Reading a Helical Interface: A Minibinder Against a Conjugal Transfer Protein

The target in these notes is a conjugal transfer protein from Pseudomonadota, and the sequence shown may be one domain of it. Conjugation is the process by which bacteria pass DNA to one another through direct contact.

Target sequence: MKRTLLFSVLVFSGASSMSVAQAKDPCQSLMCMAGMAVSGGTSGGCDNAVSDFFGINVFKRGSFRKNATSDARKSFLEQCPGAEQNQSQIDTIISAFGGTRR

The binder is a helical minibinder of 91 residues. It is the first template, meaning the design on which the next mutant is built.

Starting binder sequence: SEKIKFLQQMFMVINKVLIDLQKNGGKLSKKKEKEHKKKLKNFAKQAKKYIKDPEILKKMEYFANNFGKLSIKEAKKIFKILAEYFLKAIQ

Here is the predicted structure of the unmutated complex.
Amino acid sequence: MKRTLLFSVLVFSGASSMSVAQAKDPCQSLMCMAGMAVSGGTSGGCDNAVSDFFGINVFKRGSFRKNATSDARKSFLEQCPGAEQNQSQIDTIISAFGGTRR
Amino acid sequence: SEKIKFLQQMFMVINKVLIDLQKNGGKLSKKKEKEHKKKLKNFAKQAKKYIKDPEILKKMEYFANNFGKLSIKEAKKIFKILAEYFLKAIQ
């Protein structure tokens, strides 16, 4: 008898529509941002994925909201399936770049 | 696809090794080194299924066996080569 880990977790991101309309591929953004965090530069083919990450910005009354932006960028990266296995890398990315305005 | 998921996972495992090396000045505890080596060797074994470039397979095996002995600079150099390959192969 096999254990089933076939959790298709895809249910109830019901408010799914957040800032994700700006983002294309959270997995590619996760990879590219993780690479940037260790290398200090972008790898070839990462321009769009990096722009997708930094394109997430939260403002209130014209003021940049650093913590809310950081939370939104974290939530975007966490949309990559299997992201829970990479939580330390996500935390590293958000610590370095999550509140950075570009 | 199964290949894309494998390449993404392997990229992130190698990336985690780099993060831990950088946080610890290029040295890992014996426990952490053992954990990383086990994962890297498992990925290197499976990689022959998805990667046909013998030089990339050779670099993966070299990294799996030697990451604890490499300087941070050398480990970053190998990571950059592997990362470029994986990102290109996913696209």

Both the structures and the binding outcomes here are computed estimates; nothing has been measured.

The target site is mostly helical. One stretch supplies L30, M31, A34, G35 and V38, a largely nonpolar surface with little side-chain bulk at A34 and G35. A loop with S43, G44 and G45 follows, and a further helical stretch offers the polar residues N86, S88, Q89 and T92.

The binder meets this site with helices 1 and 4. From helix 1, F11 and M12 reach M31, N15 hydrogen-bonds to the backbone of A34, K16 lies against S88 and Q89, and Q22 hydrogen-bonds to the backbone of V38. From helix 4, F79 covers G35 and V38, E84 sits by S43, and L87 and I90 meet M31.

Mutant 1. The mutation is K16Q, in binder helix 1. In the template, K16 rests against target residues S88 and Q89. Seemingly, the K16Q variant's affinity for the target is far lower than the template's, so K16 stays. The model cannot place Q16 reliably. Glutamine is polar but shorter than lysine and uncharged, and losing that reach and charge may be the cost.

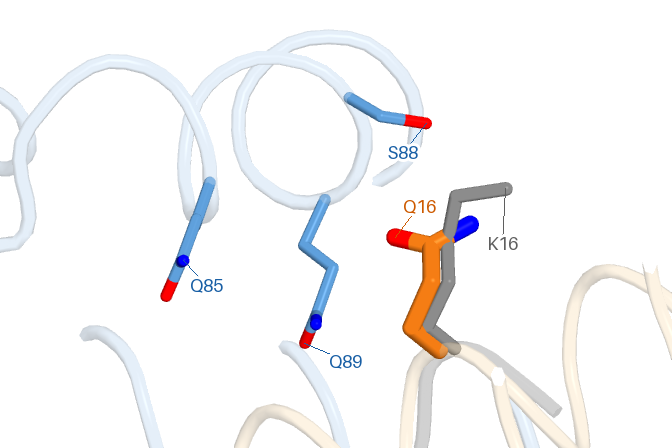
Close-up of K16Q with target residues Q85, S88 and Q89: old side chain gray, new one orange, target blue. Each close-up shows one of several predicted models, with close polar atoms joined by dashes; the text follows the consensus of the predictions, so the two can differ.

Mutant 2. The same binder position now takes K16R, again replacing a lysine that touches S88 and Q89. Where K16R is made, this binder's predicted affinity slips, and the template is unchanged. R16 hydrogen-bonds to the backbone of Q85 and to Q89, yet contact with S88 goes, as does E84's contact with S43. Keeping the positive charge may soften the loss, but arginine's bulkier head group seems a poorer fit than lysine's.

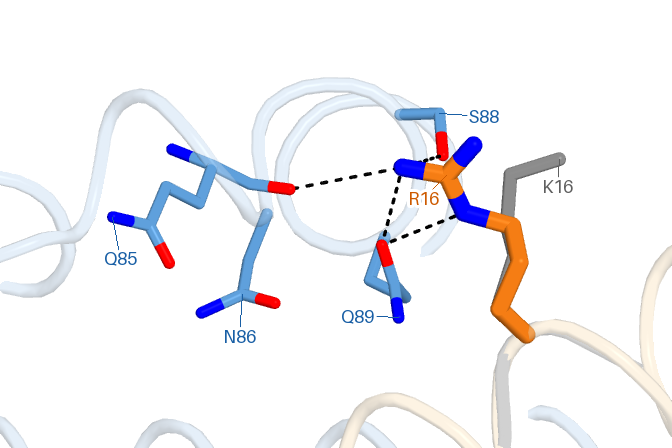
Close-up of K16R with target residues Q85, N86, S88 and Q89.

Mutant 3. K16L puts a nonpolar side chain where K16 meets S88 and Q89. The K16L variant, modelled in complex with the target, is seemingly a much weaker binder, and the lysine is kept. L16 has no dependable placement. A greasy, uncharged side chain probably suits these polar neighbors badly.

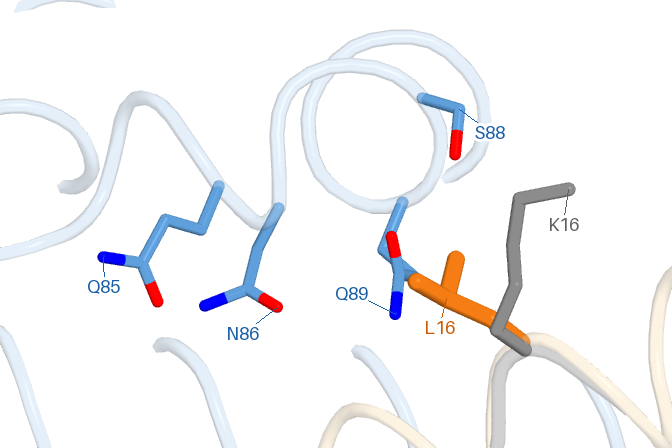
Close-up of K16L, laid onto the earlier design's pose, with target residues Q85, N86, S88 and Q89.

Mutant 4. Two mutations in binder helix 4 come together, E84I and L87I. E84 sits against S43 of the target, and L87 against M31 and C46. Seemingly, the double mutant's affinity for the target is far lower than the template's, and neither change is kept. The binder shifts on the target, I84 holds no stable contact, and I87 has only a slight touch on M31. Isoleucine is as nonpolar as leucine but differently branched, which may matter at 87; the pair cannot be separated.

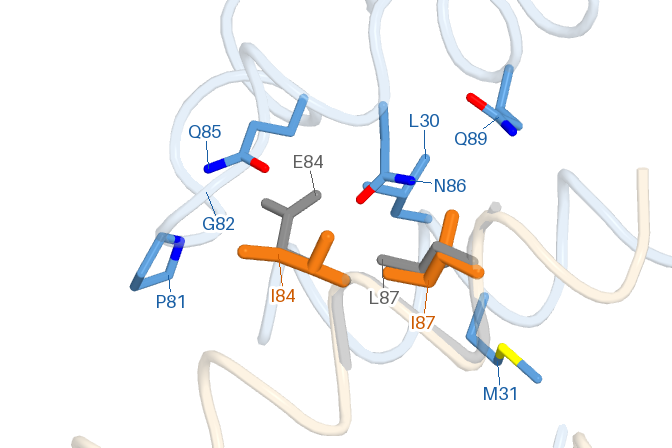
Close-up of L87I and E84I, the old binder laid onto the new pose, with target residues L30, M31, P81, G82, Q85, N86 and Q89.

Mutant 5. This one combines F11K in helix 1 with F79P in helix 4. In the template F11 covers M31, while F79 covers G35 and V38. Where F11K and F79P are made, this binder's predicted affinity drops steeply, and both phenylalanines stay. Neither new residue is placed with confidence. Two aromatic rings leave a nonpolar surface at once, a likely reason for the loss, though the shares of each are unknown.

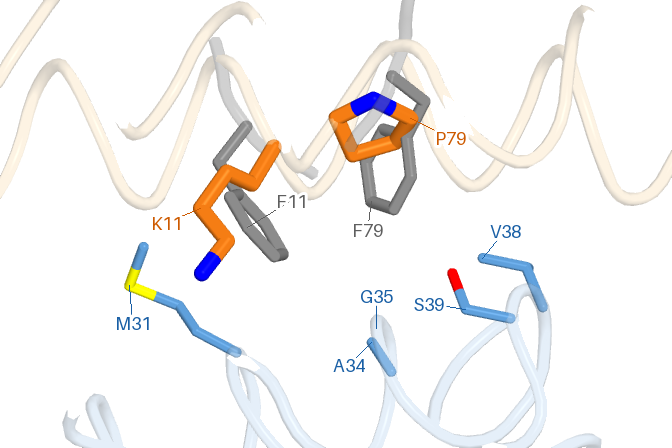
Close-up of F11K and F79P, laid onto the earlier design's pose, with target residues M31, A34, G35, V38 and S39.

Mutant 6. F79Y and E84L are both in helix 4. F79 lies on G35 and V38, and E84 beside S43. The F79Y and E84L variant, modelled in complex with the target, is seemingly a much weaker binder, so the template carries on unaltered. The positions of Y79 and L84 are both uncertain. Tyrosine keeps the ring but adds a polar hydroxyl, which may sit poorly by V38; E84L could equally be responsible.

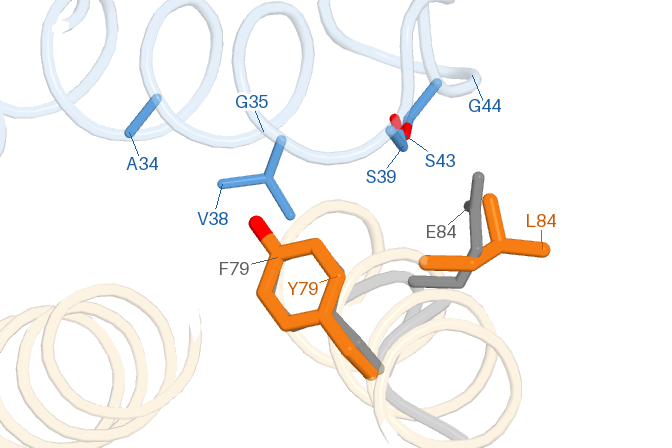
Close-up of F79Y and E84L with target residues A34, G35, V38, S39, S43 and G44.

Mutant 7. K16G removes the side chain that the template sets against S88 and Q89. Seemingly, the K16G variant's affinity for the target is far lower than the template's, and K16 remains. Only a faint touch on Q89 is left, and E84 also loses S43. Glycine has no side chain to replace lysine's contacts, and it tends to loosen a helix.

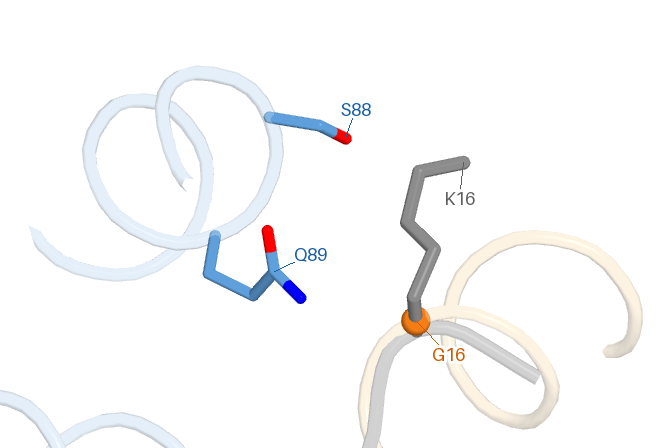
Close-up of K16G with target residues S88 and Q89.

Mutant 8. F11L is a single mutation in helix 1, at the phenylalanine that covers M31. Where F11L is made, this binder's predicted affinity falls sharply, and F11 stays. L11 cannot be positioned with confidence. Leucine is nonpolar too, so greasiness alone seems insufficient; the larger, flat aromatic ring may be what M31 favors.

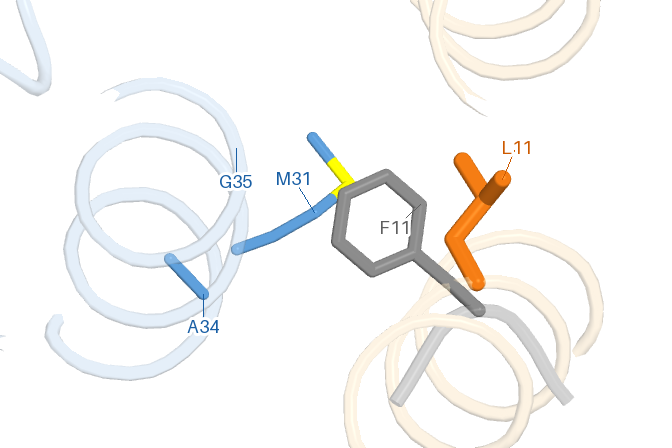
Close-up of F11L with target residues M31, A34 and G35.

Mutant 9. L87F enlarges a helix 4 side chain that meets M31 and C46. The L87F variant, modelled in complex with the target, is seemingly a weaker binder, and L87 is retained. F87 actually touches more of the target, namely M31, C32, S43 and C46. Elsewhere, though, Q22 no longer lies against V38 and E84 leaves S43. The bigger ring may gain local contact at its neighbors' expense.

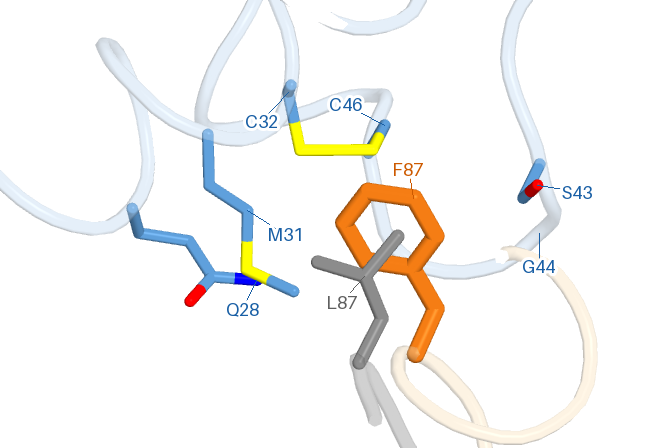
Close-up of L87F with target residues Q28, M31, C32, S43, G44 and C46.

Mutant 10. M10E is in helix 1, at a residue with no steady contact with the target. Seemingly, the M10E variant's affinity for the target is far lower than the template's, so M10 stays. E10 makes no steady contact either, but Q22 loses both its packing and its hydrogen bond at V38, and E84 loses S43. The new negative charge may disturb the binder itself, but the contacts do not show how.

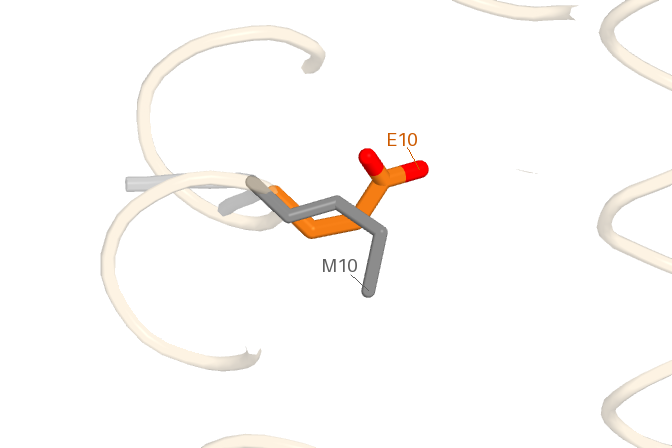
Close-up of M10E, with no target residue near enough to be drawn.

Mutant 11. F79S tests F79 alone, at the ring resting on G35 and V38. Where F79S is made, this binder's predicted affinity falls a long way, and the phenylalanine is kept. S79 has no trustworthy placement. Serine is small and polar, so it probably cannot replace the nonpolar cover that phenylalanine gives V38.

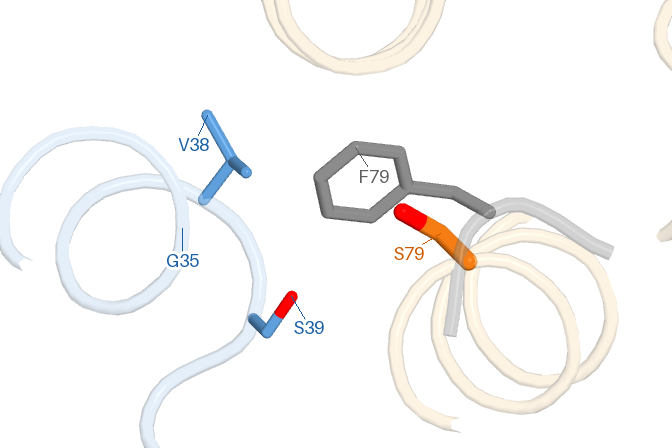
Close-up of F79S with target residues G35, V38 and S39.

Mutant 12. V13A and I90T are made together. V13, in helix 1, has no steady target contact; I90, in helix 4, lies against M31. The V13A and I90T variant, modelled in complex with the target, is seemingly a stronger binder, and both mutations enter the template. T90 now hydrogen-bonds to Q28 through its side chain and its backbone, while E84 loses S43. A polar side chain near Q28 may help, but the contribution of V13A is not isolated.

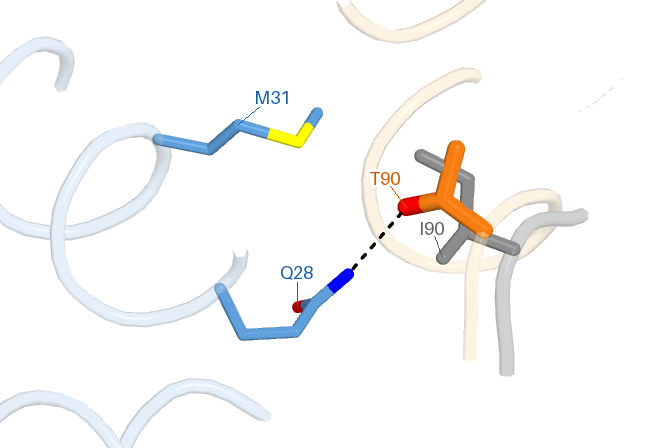
Close-up of I90T with target residues Q28 and M31.

Mutant 13. On the new template, Q22M changes a helix 1 residue that packs against V38 and hydrogen-bonds to its backbone. Seemingly, the Q22M variant's affinity for the target is higher than the template's, and Q22M is carried forward with V13A and I90T. M22 keeps the packing on V38 but gives up the hydrogen bond, while neighboring K23 gains one to T92. Nonpolar methionine probably matches nonpolar valine better than glutamine does.

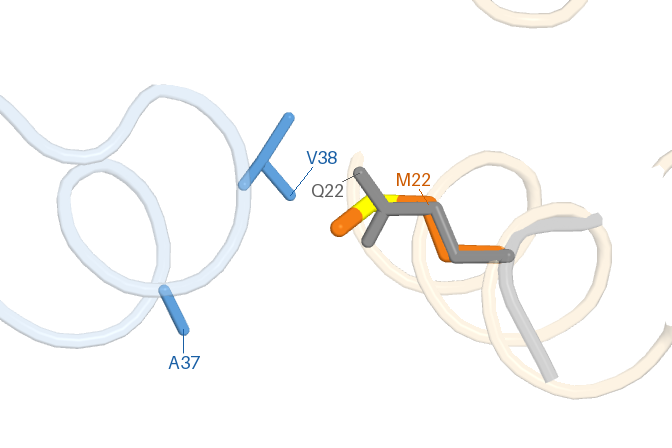
Close-up of Q22M with target residues A37 and V38.

Mutant 14. M12L is paired with P54K. M12 touches L30, M31, A34, N86 and Q89, and its backbone hydrogen-bonds to Q89; P54, in helix 3, has no steady target contact. Where M12L and P54K are made, this binder's predicted affinity drops markedly, and neither is kept. L12 retains the backbone bond but loses its packing on A34 and Q89. Q8 gains contacts with D25, C27 and Q28, evidently without compensating. Leucine's shorter side chain may be one cause, with P54K a second suspect.

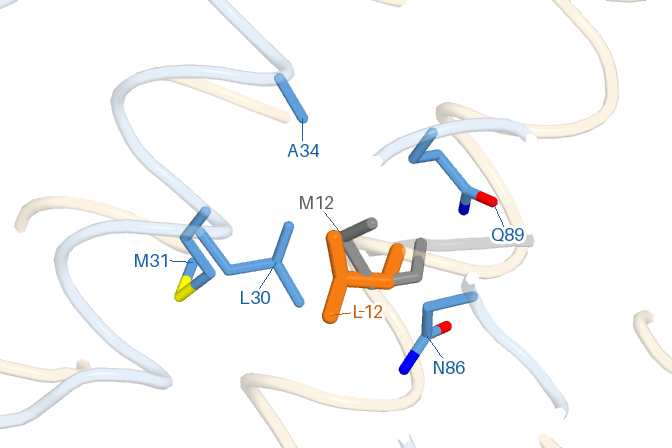
Close-up of M12L with target residues L30, M31, A34, N86 and Q89.

Mutant 15. Q8R lies near the start of helix 1, where Q8 packs against M31. The Q8R variant, modelled in complex with the target, is seemingly about equal as a binder, and the template keeps Q8. R8 holds M31 and adds C27 and C80. The longer side chain reaches further, but its extra contacts seem to bring no net benefit.

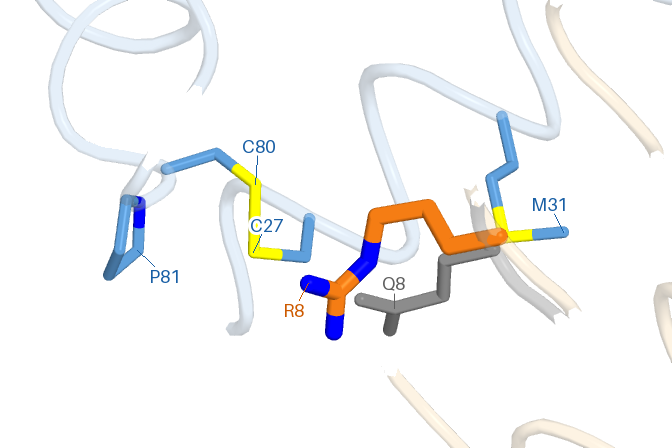
Close-up of Q8R with target residues C27, M31, C80 and P81.

Mutant 16. F43Y is in helix 2, at a residue without steady target contact. Seemingly, the F43Y variant's affinity for the target is about the same as the template's, and F43 stays. Y43 does not reach the target either, although K16 gains a hydrogen bond to S88. The added hydroxyl is probably too far from the interface to matter much.

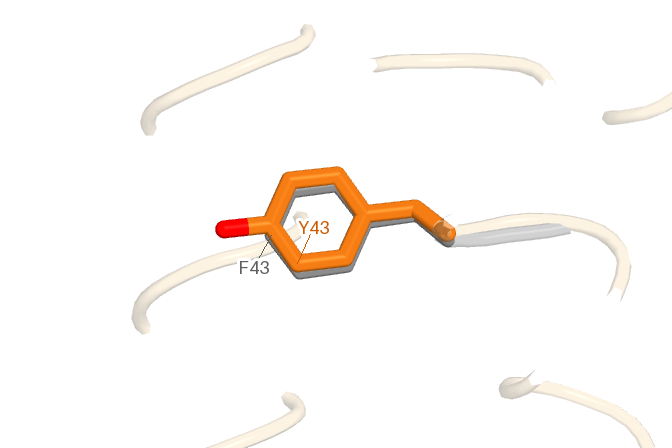
Close-up of F43Y, with no target residue near enough to be drawn.

Mutant 17. F11M and N15D are both in helix 1. F11 covers M31; N15 packs on A34 and hydrogen-bonds to its backbone. Where F11M and N15D are made, this binder's predicted affinity falls heavily, and both original residues stay. Neither replacement is placed reliably. The lost aromatic ring and the new negative charge are both plausible causes, and this mutant cannot divide the blame.

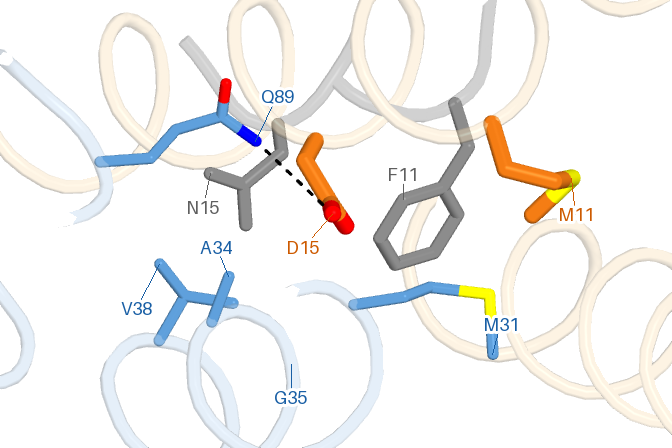
Close-up of N15D and F11M with target residues M31, A34, G35, V38 and Q89.

Mutant 18. L18E, in helix 1, joins K76R, in helix 4. In the template L18 packs on V38, and K76 both packs on V38 and hydrogen-bonds to its backbone. The L18E and K76R variant, modelled in complex with the target, is seemingly a much weaker binder, and neither mutation is adopted. E18 still touches V38 and R76 keeps the hydrogen bond but not the packing; I19 gains Q89, while F79 loses G35. A charged glutamate against nonpolar V38 is a likely fault, though K76R may contribute.

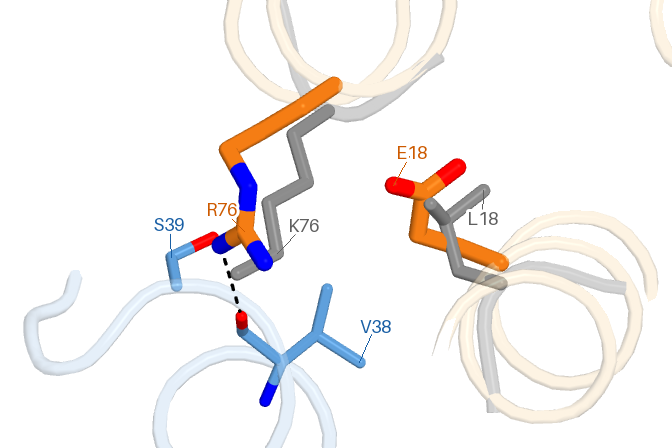
Close-up of K76R and L18E with target residues V38 and S39.

The overall best is therefore the template left by mutant 13: the starting design plus V13A, I90T and Q22M.

Final binder sequence: SEKIKFLQQMFMAINKVLIDLMKNGGKLSKKKEKEHKKKLKNFAKQAKKYIKDPEILKKMEYFANNFGKLSIKEAKKIFKILAEYFLKATQ

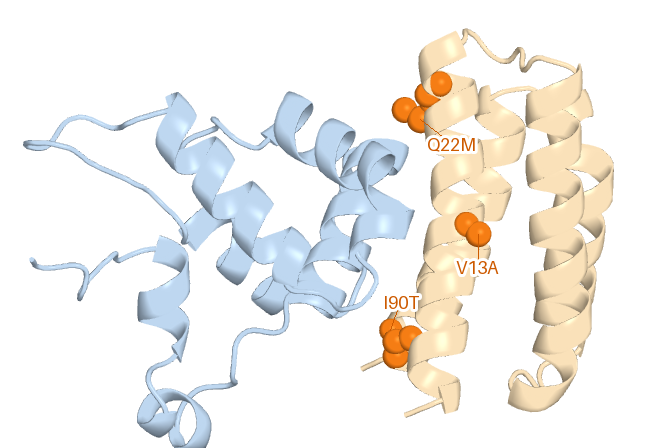
The whole final complex, target pale blue and binder pale orange, with the side chains that differ from the start as orange spheres.

What does this target want from a binder? The predictions favor two aromatic anchors. F11 covers M31, and even leucine fails there on its own. F79 covers G35 and V38, and serine fails there; tyrosine also fared badly, but only alongside E84L. At M31, the predictions also favor keeping L87, since phenylalanine is weaker there and isoleucine lost ground in a double mutant. M12 looks worth keeping, with the doubt that P54K accompanied its only replacement.

Around V38 the preference is for nonpolar cover. Methionine at 22 improves the prediction even though a hydrogen bond is lost, so a polar contact is not automatically worth more than a good nonpolar match. L18 fits the same pattern, less certainly, because L18E was tested only with K76R.

Beside S88 and Q89, position 16 favors lysine over all four alternatives tried. Arginine, which keeps the charge, loses least. N15, bonded to the backbone of A34, is best left alone, though its aspartate was tested only with F11M. Threonine at 90 is favored in combination with V13A; its hydrogen bonds to Q28 do not persist in the final model, where it packs on M31, so that explanation remains tentative.

What should a designer avoid? The predictions speak against removing the rings at 11 and 79, trimming K16, and placing a negative charge at position 10, even though that residue does not touch the target. They also warn against counting contacts as if each were a gain: L87F and Q8R both touch more of the target, and neither is predicted to bind better.